The target was a DUF3189 family protein from Alkaliphilus.

Target sequence: MKYIYVFKKNDYAALLAAYIHLKMDYKHIKTKAIEPMKLFFMGIDHKLNEVYIIKSSCKIKILINILNGLATIFNHSIIIINLSKYDSFFYRINKKELNRSINKRMLEWRL

Starting antibody Fv, with VH and VL each numbered sequentially: VH: QVQLQESGPGLVKPSQTLSLTCTVSGGSISDSKYGWSWIRQPPGKGLEWIGVILYSGSTGYSPSLKSRVSISWDTSKNQFSLKLSSVTPADTAVYYCARLDEEDEAVYFAYWGQGTMVTVSS VL: QSALTQPPSVSGTPGQSVTISCAGANNLLRDDDDVSWYQQLPGTAPKLMIYKVSTRPSGIPDRFSGSKSGNTASLTISGLQAEDEADYYCASVIDVPNIVFGTGTKLTVL

Predicted starting complex, target first:
């Protein structure tokens, strides 16, 4: 299974989500500019799922449609996680609430 | 209805710290989904954003003022405050407080105080 | 200097349409960036006229409209009235946490 985290503006949120998914230490995340429209492989989880992030330069719904289309063409099983909620100004400033919100979603979702 | 009112001294001497308070009525400043911001306008000039304190207590500041500015709140008094250190005559302005709203990632200043004039002079 | 540039002044006659531009320096105002617009009558606090590029808050006349194309946002006032004479400011998030107001435009109704 391939997990693909999609986002537009909050590079830190994308890295944080991937690190939490992979059970990596996220206390030392250094945010670098992420090149848009490129899949970045982040690692493999304990269930042998692949984890990717991709920064959108277009509307997120368009990117999701492209990714689903490519998955169908190449016969890949994908799960797309939309992080566009965290592109908000409030989440980009409020890292405490960002961390809490992402951790809560990861717990609910990995049941 | 949310209302905002600025208060503080109208005259501050150079090198001192300018201190203003915004009293909020008709809603709680710790309610989720709002920011509480300071904006200033020098006489005859445009608007300049100073900074914000969010419902969580997190702050953000204008890069040009960041070294001299602090925004804090007192949720028990439903107030938030501005401190601007080491003032000069260039800090003379009308100071506004405003509520920062967010909808669909867009932020905007929905409600404004009436403004208070602060003069920095010997 | 502001990252959002507006013309210093615009003028029109009653009944005409006027457009006030707001352009990002160095293409800082991207396609998916939001813009808000504020009217400031003399001696008063600013008032929100438009947010999310083109959304009018309740109570704002539909003769006020907003748009954005590329690096430039626009406020259009149709059916210009004498009470529209004011200063107008755009605002946007340029770099988090920085919120920036435009340089301001004085609208004169002739």
């Amino acid at each position: 299974m391939k997990y693909i985290y999609v986002f537009k503006k909050n590079d830190y949120a994308a890295l944080l989500a991937a690190y939490i998914h992979l059970k990596m230490d996220y206390k030392h995340i250094k945010t670098k500019a992420i090149e848009p429209m490129k899949l970045f492989f982040m690692g493999i989880d304990h269930k042998l799922n692949e984890v990717y992030i991709i920064k959108s330069s277009c509307k997120i719904k368009i990117l999701i449609n492209i990714l689903n289309g490519l998955a169908t063409i190449f016969n890949h099983s994908i799960i797309i996680i939309n992080l566009s909620k965290y592109d908000s100004f409030f989440y980009r400033i409020n890292k405490k609430e960002l961390n809490r919100s992402i951790n809560k979603r990861m717990l609910e979702w990995r049941l | 209805q949310v209302q905002l009112q600025e208060s503080g001294p109208g005259l501050v001497k150079p090198s001192q710290t300018l201190s203003l308070t915004c009293t909020v009525s008709g809603g709680s400043i710790s309610d989720s989904k709002y920011g509480w911001s300071w904006i200033r306008q020098p006489p005859g000039k445009g608007l300049e954003w100073i900074g914000v304190i969010l419902y969580s207590g997190s702050t953000g500041y204008s890069p040009s003022l960041k070294s001299r500015v602090s925004i804090s709140w007192d949720t028990s008094k439903n107030q938030f405050s501005l401190k601007l250190s080491s003032v000069t005559p260039a800090d003379t302005a009308v100071y506004y407080c405003a509520r920062l709203d967010e909808e669909d990632e867009a932020v905007y200043f929905a409600y404004w105080g009436q403004g208070t004039m602060v003069t920095v002079s010997s | 200097q502001s990252a959002l540039t507006q013309p210093p002044s615009v003028s029109g006659t009653p009944g005409q349409s006027v457009t006030i531009s707001c352009a990002g320096a160095n293409n800082l105002l991207r396609d998916d960036d939001d813009v808000s617009w504020y009217q400031q009558l003399p001696g008063t606090a600013p008032k929100l006229m438009i947010y999310k590029v083109s959304t009018r808050p309740s109570g704002i006349p539909d003769r006020f409209s907003g748009s954005k194309s590329g690096n430039t946002a626009s406020l259009t006032i149709s059916g210009l009235q004498a009470e529209d004479e004011a200063d107008y400011y755009c605002a946007s998030v340029i770099d988090v946490p920085n919120i920036v107001f435009g340089t301001g435009t004085k609208l004169t109704v002739l």

All structures and binding effects here are computed predictions that would need testing in the lab.

## Variant 1: VL Val93Met

VL Val93, in CDR-L3, rested against target Phe89. With methionine there, the variant badly underperformed the starting design in silico. No reliable pose emerged, though one possibility is that the longer side chain did not fit beside the ring.

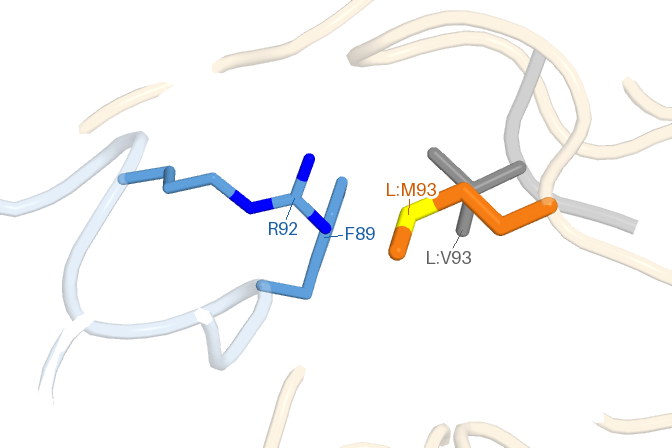
VL Val93Met near target Phe89 and Arg92, with the old side chain gray, the new one orange and target residues blue. Only one of the repeated predictions is pictured each time, with dashes for its possible hydrogen bonds; the description keeps to bonds found in a majority of the models.

## Variant 2: VH Tyr55Thr and Glu105His

VH Tyr55 (CDR-H2) only grazed target Asn94 and Glu97, while VH Glu105 (CDR-H3) lay against target Ser88 and the similarly charged Asp87. The variant scored about level with the start. Threonine made no lasting contact, and histidine touched target Lys85 and Ser88 and hydrogen-bonded to the Ser84 backbone. Losing the contact between VL Pro97 and target Ile93 may have offset any relief of repulsion.

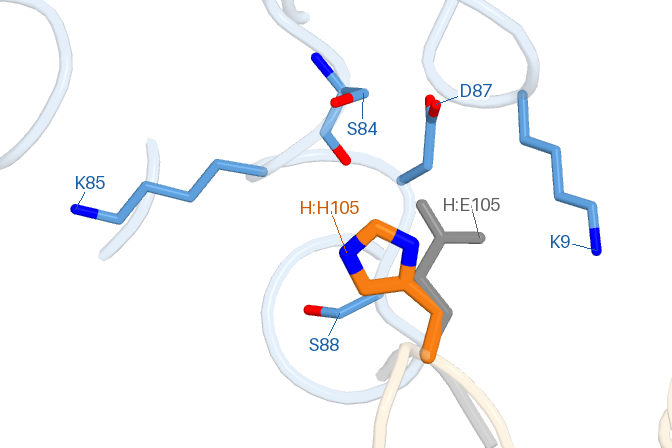
VH Glu105His with target Lys9, Ser84, Lys85, Asp87 and Ser88.

## Variant 3: VH Glu102Tyr and VL Val96Glu

VH Glu102 (CDR-H3) touched target Ser88 and Phe90 and hydrogen-bonded to the Phe89 backbone. VL Val96 (CDR-L3) leaned on target Arg92. This pair was far inferior to the start by the score. It gave no dependable pose, and this variant alone could not separate the two effects.

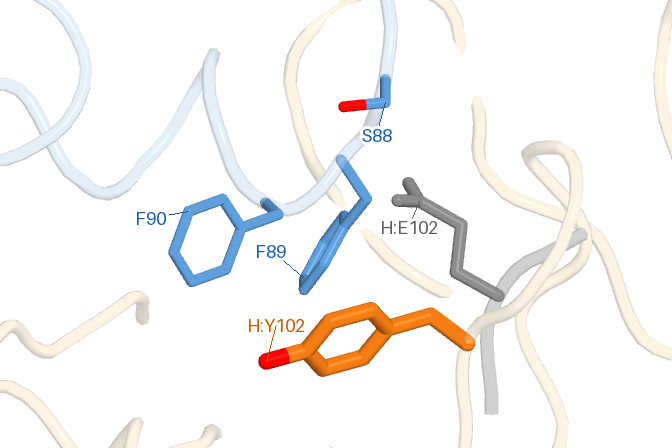
VH Glu102Tyr with target Ser88, Phe89 and Phe90.

## Variant 4: VH Ser58Gln

VH Ser58, in CDR-H2, touched and hydrogen-bonded to target Asn94. Glutamine left the score essentially unchanged. It kept the contact without the hydrogen bond, suggesting that the bond was dispensable.

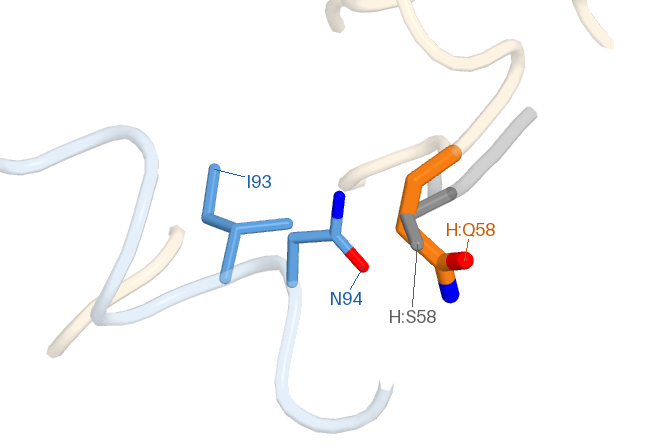
VH Ser58Gln beside target Ile93 and Asn94.

## Variant 5: VH Ser58Tyr

The same serine next to target Asn94 became tyrosine. The result was comparable to the start in silico. Tyrosine covered target Ile93 and Asn94 and hydrogen-bonded to the Ile93 backbone. Losses elsewhere, including the salt bridge from VL Asp32 to target Lys8, may have cancelled those gains.

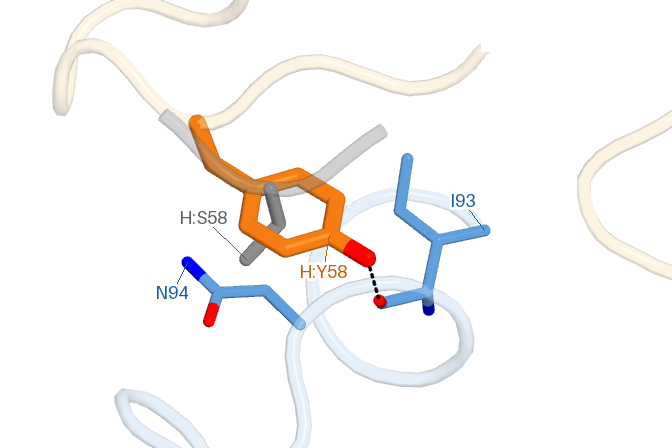
VH Ser58Tyr beside target Ile93 and Asn94.

## Variant 6: VH Glu102Tyr

VH Glu102, which bonded to the target Phe89 backbone, was now mutated alone. The variant underperformed the start by a wide margin in silico and had no trustworthy pose. A carboxylate probably suited that backbone better than a bulky ring, and this mutation could by itself account for variant 3.

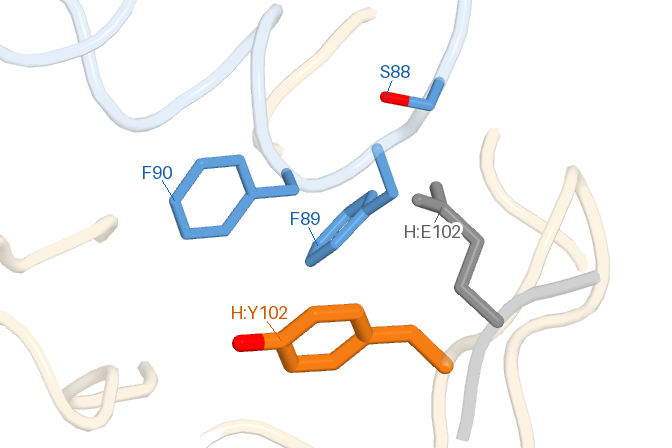
VH Glu102Tyr near target Ser88, Phe89 and Phe90.

## Variant 7: VH Leu54Ile and Ser58Asp

In CDR-H2, VH Leu54 contacted target Phe90 and Ile93, and VH Ser58 bonded to target Asn94. The score was roughly a tie, leaving the start as the running best. Isoleucine reached only Phe90, while aspartate preserved the Asn94 hydrogen bond, so the pair apparently conserved enough of the original chemistry.

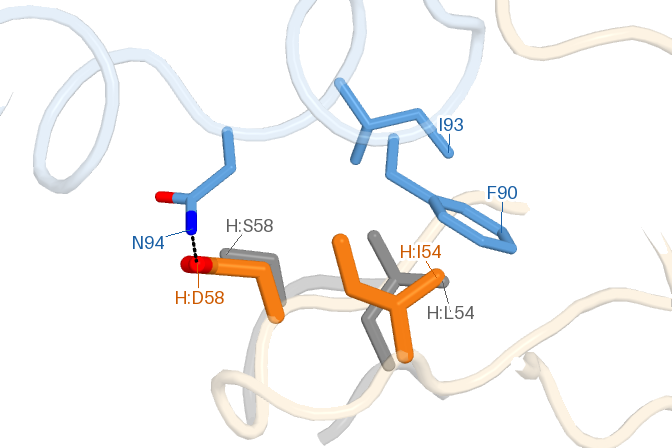
VH Leu54Ile and Ser58Asp with target Phe90, Ile93 and Asn94.

## Variant 8: VH Leu54Tyr

The VH leucine lying on target Phe90 and Ile93 became tyrosine. This variant far outperformed the start in silico and became the running best. Tyrosine kept both contacts and added target Phe89 and Asn94. Its broad ring likely covered this largely hydrophobic patch more fully, even though VH Leu100 and Glu102 stopped packing against target Phe90.

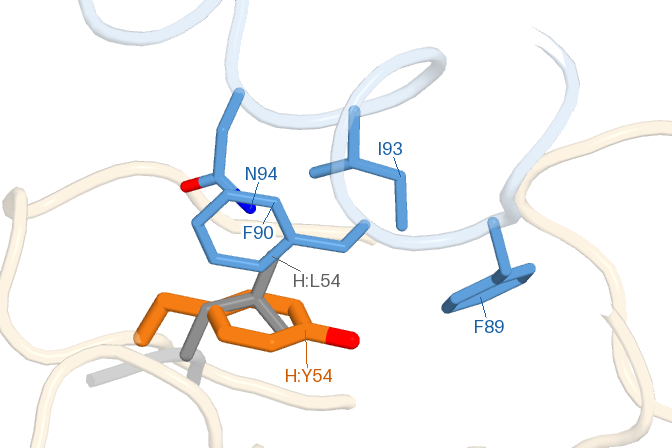
VH Leu54Tyr with target Phe89, Phe90, Ile93 and Asn94.

## Variant 9: VL Val93Leu

VL Val93, still against target Phe89, was lengthened to leucine. By the score, the variant was far inferior to the running best. Leucine still touched Phe89, but VL Ile99 no longer did. Together with the methionine result, this suggested a space too tight for side chains larger than valine.

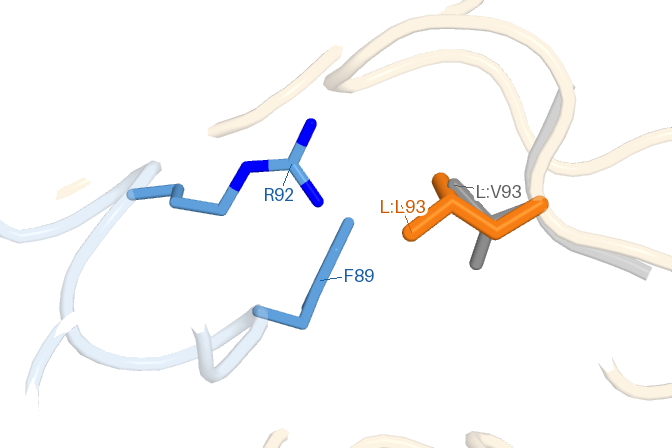
VL Val93Leu near target Phe89 and Arg92.

## Variant 10: VH Lys33Arg and Tyr54Pro

VH Lys33 (CDR-H1) just brushed target Phe90, whereas VH Tyr54 spanned target Phe89, Phe90, Ile93 and Asn94. The pair underperformed the running best in silico. Arginine stayed peripheral, and proline reached only Phe90 and Ile93. Losing the aromatic ring was the likelier cause, although neither mutation was tested alone.

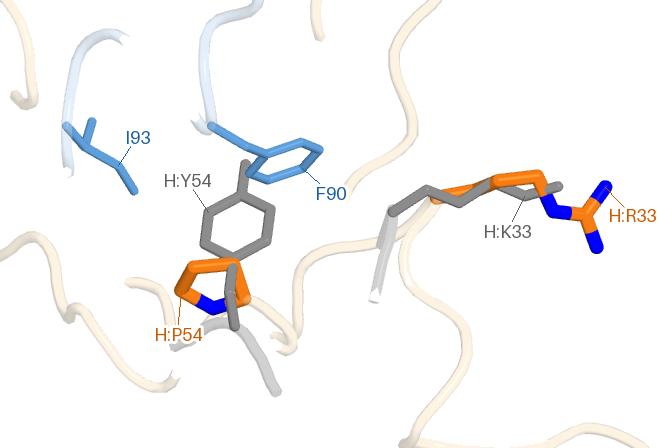
VH Tyr54Pro and Lys33Arg near target Phe90 and Ile93, with the old binder laid onto the new pose.

## Variant 11: VH Ser58Ala and Glu105His

In the running best, VH Ser58 touched target Ile93 and bonded to Asn94. VH Glu105 formed a salt bridge with target Lys9 but sat close to Asp87. The variant was superior by the score, and both mutations were carried forward.

Alanine kept the packing without the hydrogen bond. Histidine contacted target Lys85, Asp87 and Ser88 and bonded to the Ser84 backbone, while VL Asp33 took over the bridge to target Lys9. Reduced repulsion may have helped, but histidine cannot take sole credit, particularly as variant 2 contained it and showed no gain.

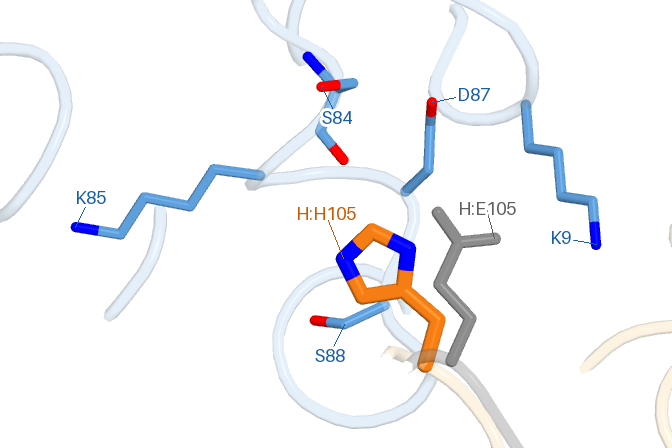
VH Glu105His among target Lys9, Ser84, Lys85, Asp87 and Ser88.

## Variant 12: VH Tyr54Gly and Leu100Tyr

VH Tyr54 covered the patch around target Phe89, whose ring VH Leu100 (CDR-H3) also touched. In silico, the variant severely underperformed the running best, and no convincing pose was found. Glycine may have left a gap, the new tyrosine may have crowded Phe89, or both.

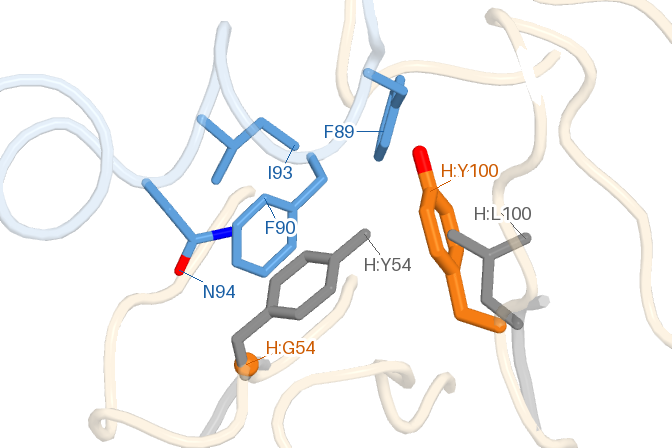
VH Tyr54Gly and Leu100Tyr laid onto the earlier design's pose, with target Phe89, Phe90, Ile93 and Asn94.

## Variant 13: VL Ile94Asp and Val96Glu

In CDR-L3, VL Ile94 had no consistent target contact, while VL Val96 touched target Phe89, Arg92 and Ile93. The pair outperformed the running best in silico and replaced it.

Aspartate made a backbone hydrogen bond with target Arg92, and glutamate made no persistent contact. VL Pro97 gained contacts with target Phe89 and Arg92. The loop may have settled more favorably, or its added negative charge may have suited the arginine, but neither mutation was isolated.

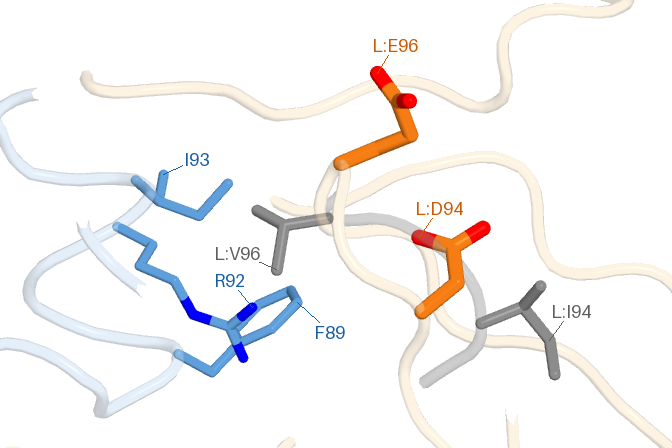
VL Ile94Asp and Val96Glu with target Phe89, Arg92 and Ile93.

## Variant 14: VH Tyr54Leu and Glu102Tyr

VH Tyr54 lay across the hydrophobic patch, and VH Glu102 bonded to the backbones of target Phe89 and Phe90. Mutating both proved far inferior to the running best by the score. Leucine reached only target Phe90 and Ile93, and the new tyrosine touched Phe90 without either hydrogen bond. Variants 6 and 8 suggested that both mutations contributed.

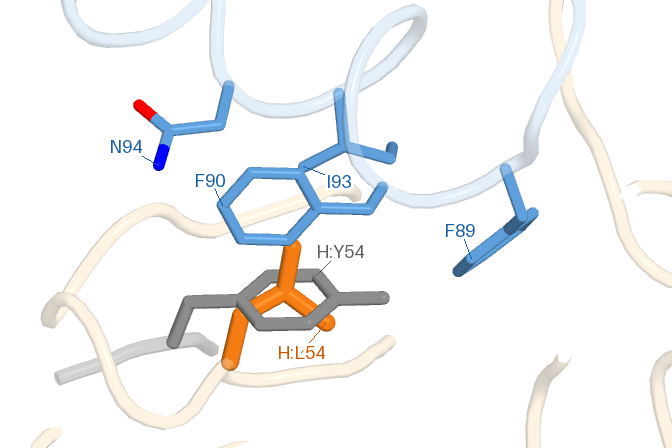
VH Tyr54Leu with target Phe89, Phe90, Ile93 and Asn94.

## Variant 15: VL Pro97Phe

VL Pro97, in CDR-L3, nestled against target Phe89, Arg92 and Ile93. The phenylalanine variant underperformed the running best in silico. Only the Arg92 contact survived at this position, perhaps because the compact, rigid proline had held the loop in a matching shape.

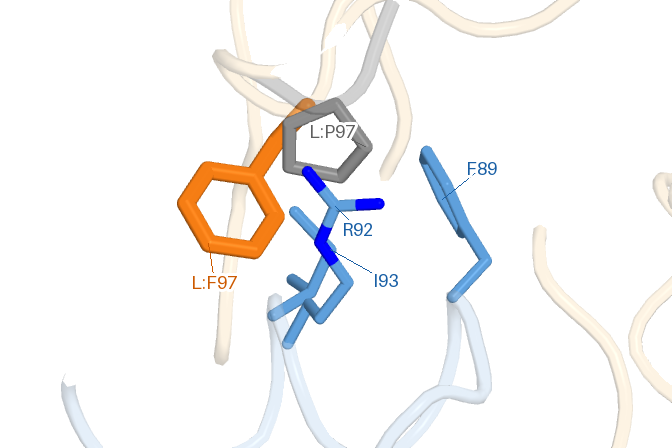
VL Pro97Phe with target Phe89, Arg92 and Ile93.

## What the predictions favored

Variant 13 was the overall best, far superior to the start by the score. It carried VH Leu54Tyr, Ser58Ala and Glu105His, plus VL Ile94Asp and Val96Glu.

Final sequence: VH: QVQLQESGPGLVKPSQTLSLTCTVSGGSISDSKYGWSWIRQPPGKGLEWIGVIYYSGATGYSPSLKSRVSISWDTSKNQFSLKLSSVTPADTAVYYCARLDEEDHAVYFAYWGQGTMVTVSS VL: QSALTQPPSVSGTPGQSVTISCAGANNLLRDDDDVSWYQQLPGTAPKLMIYKVSTRPSGIPDRFSGSKSGNTASLTISGLQAEDEADYYCASVDDEPNIVFGTGTKLTVL

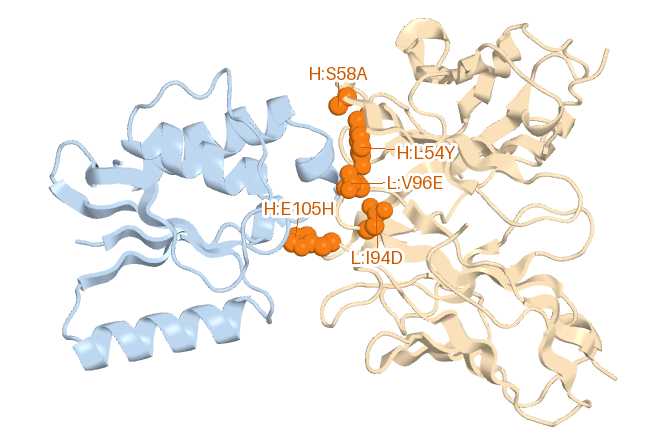
The final complex, with the target pale blue, the binder pale orange and side chains that differ from the start as orange spheres.

The predictions favored a snug hydrophobic enclosure for target Phe89, built from VH Val52, Leu100 and Val107 and VL Val93, Pro97 and Ile99. Tyrosine at VH 54, reaching across target Phe89, Phe90, Ile93 and Asn94, gave the clearest gain in predicted binding.

Around that core, the preferred model kept VH Glu102 bonded to the target backbone, VH Ser56 bonded to target Asn94, and VL Asp32 and Asp33 paired with target Lys8 and Lys9. VH Ala58 with His105, and VL Asp94 with Glu96, were favored as pairs, although VH 58 appeared tolerant of varied side chains.

The predictions argued against enlarging VL Val93, putting tyrosine in place of VH Glu102, exchanging VL Pro97 for phenylalanine, or giving up the aromatic ring at VH 54.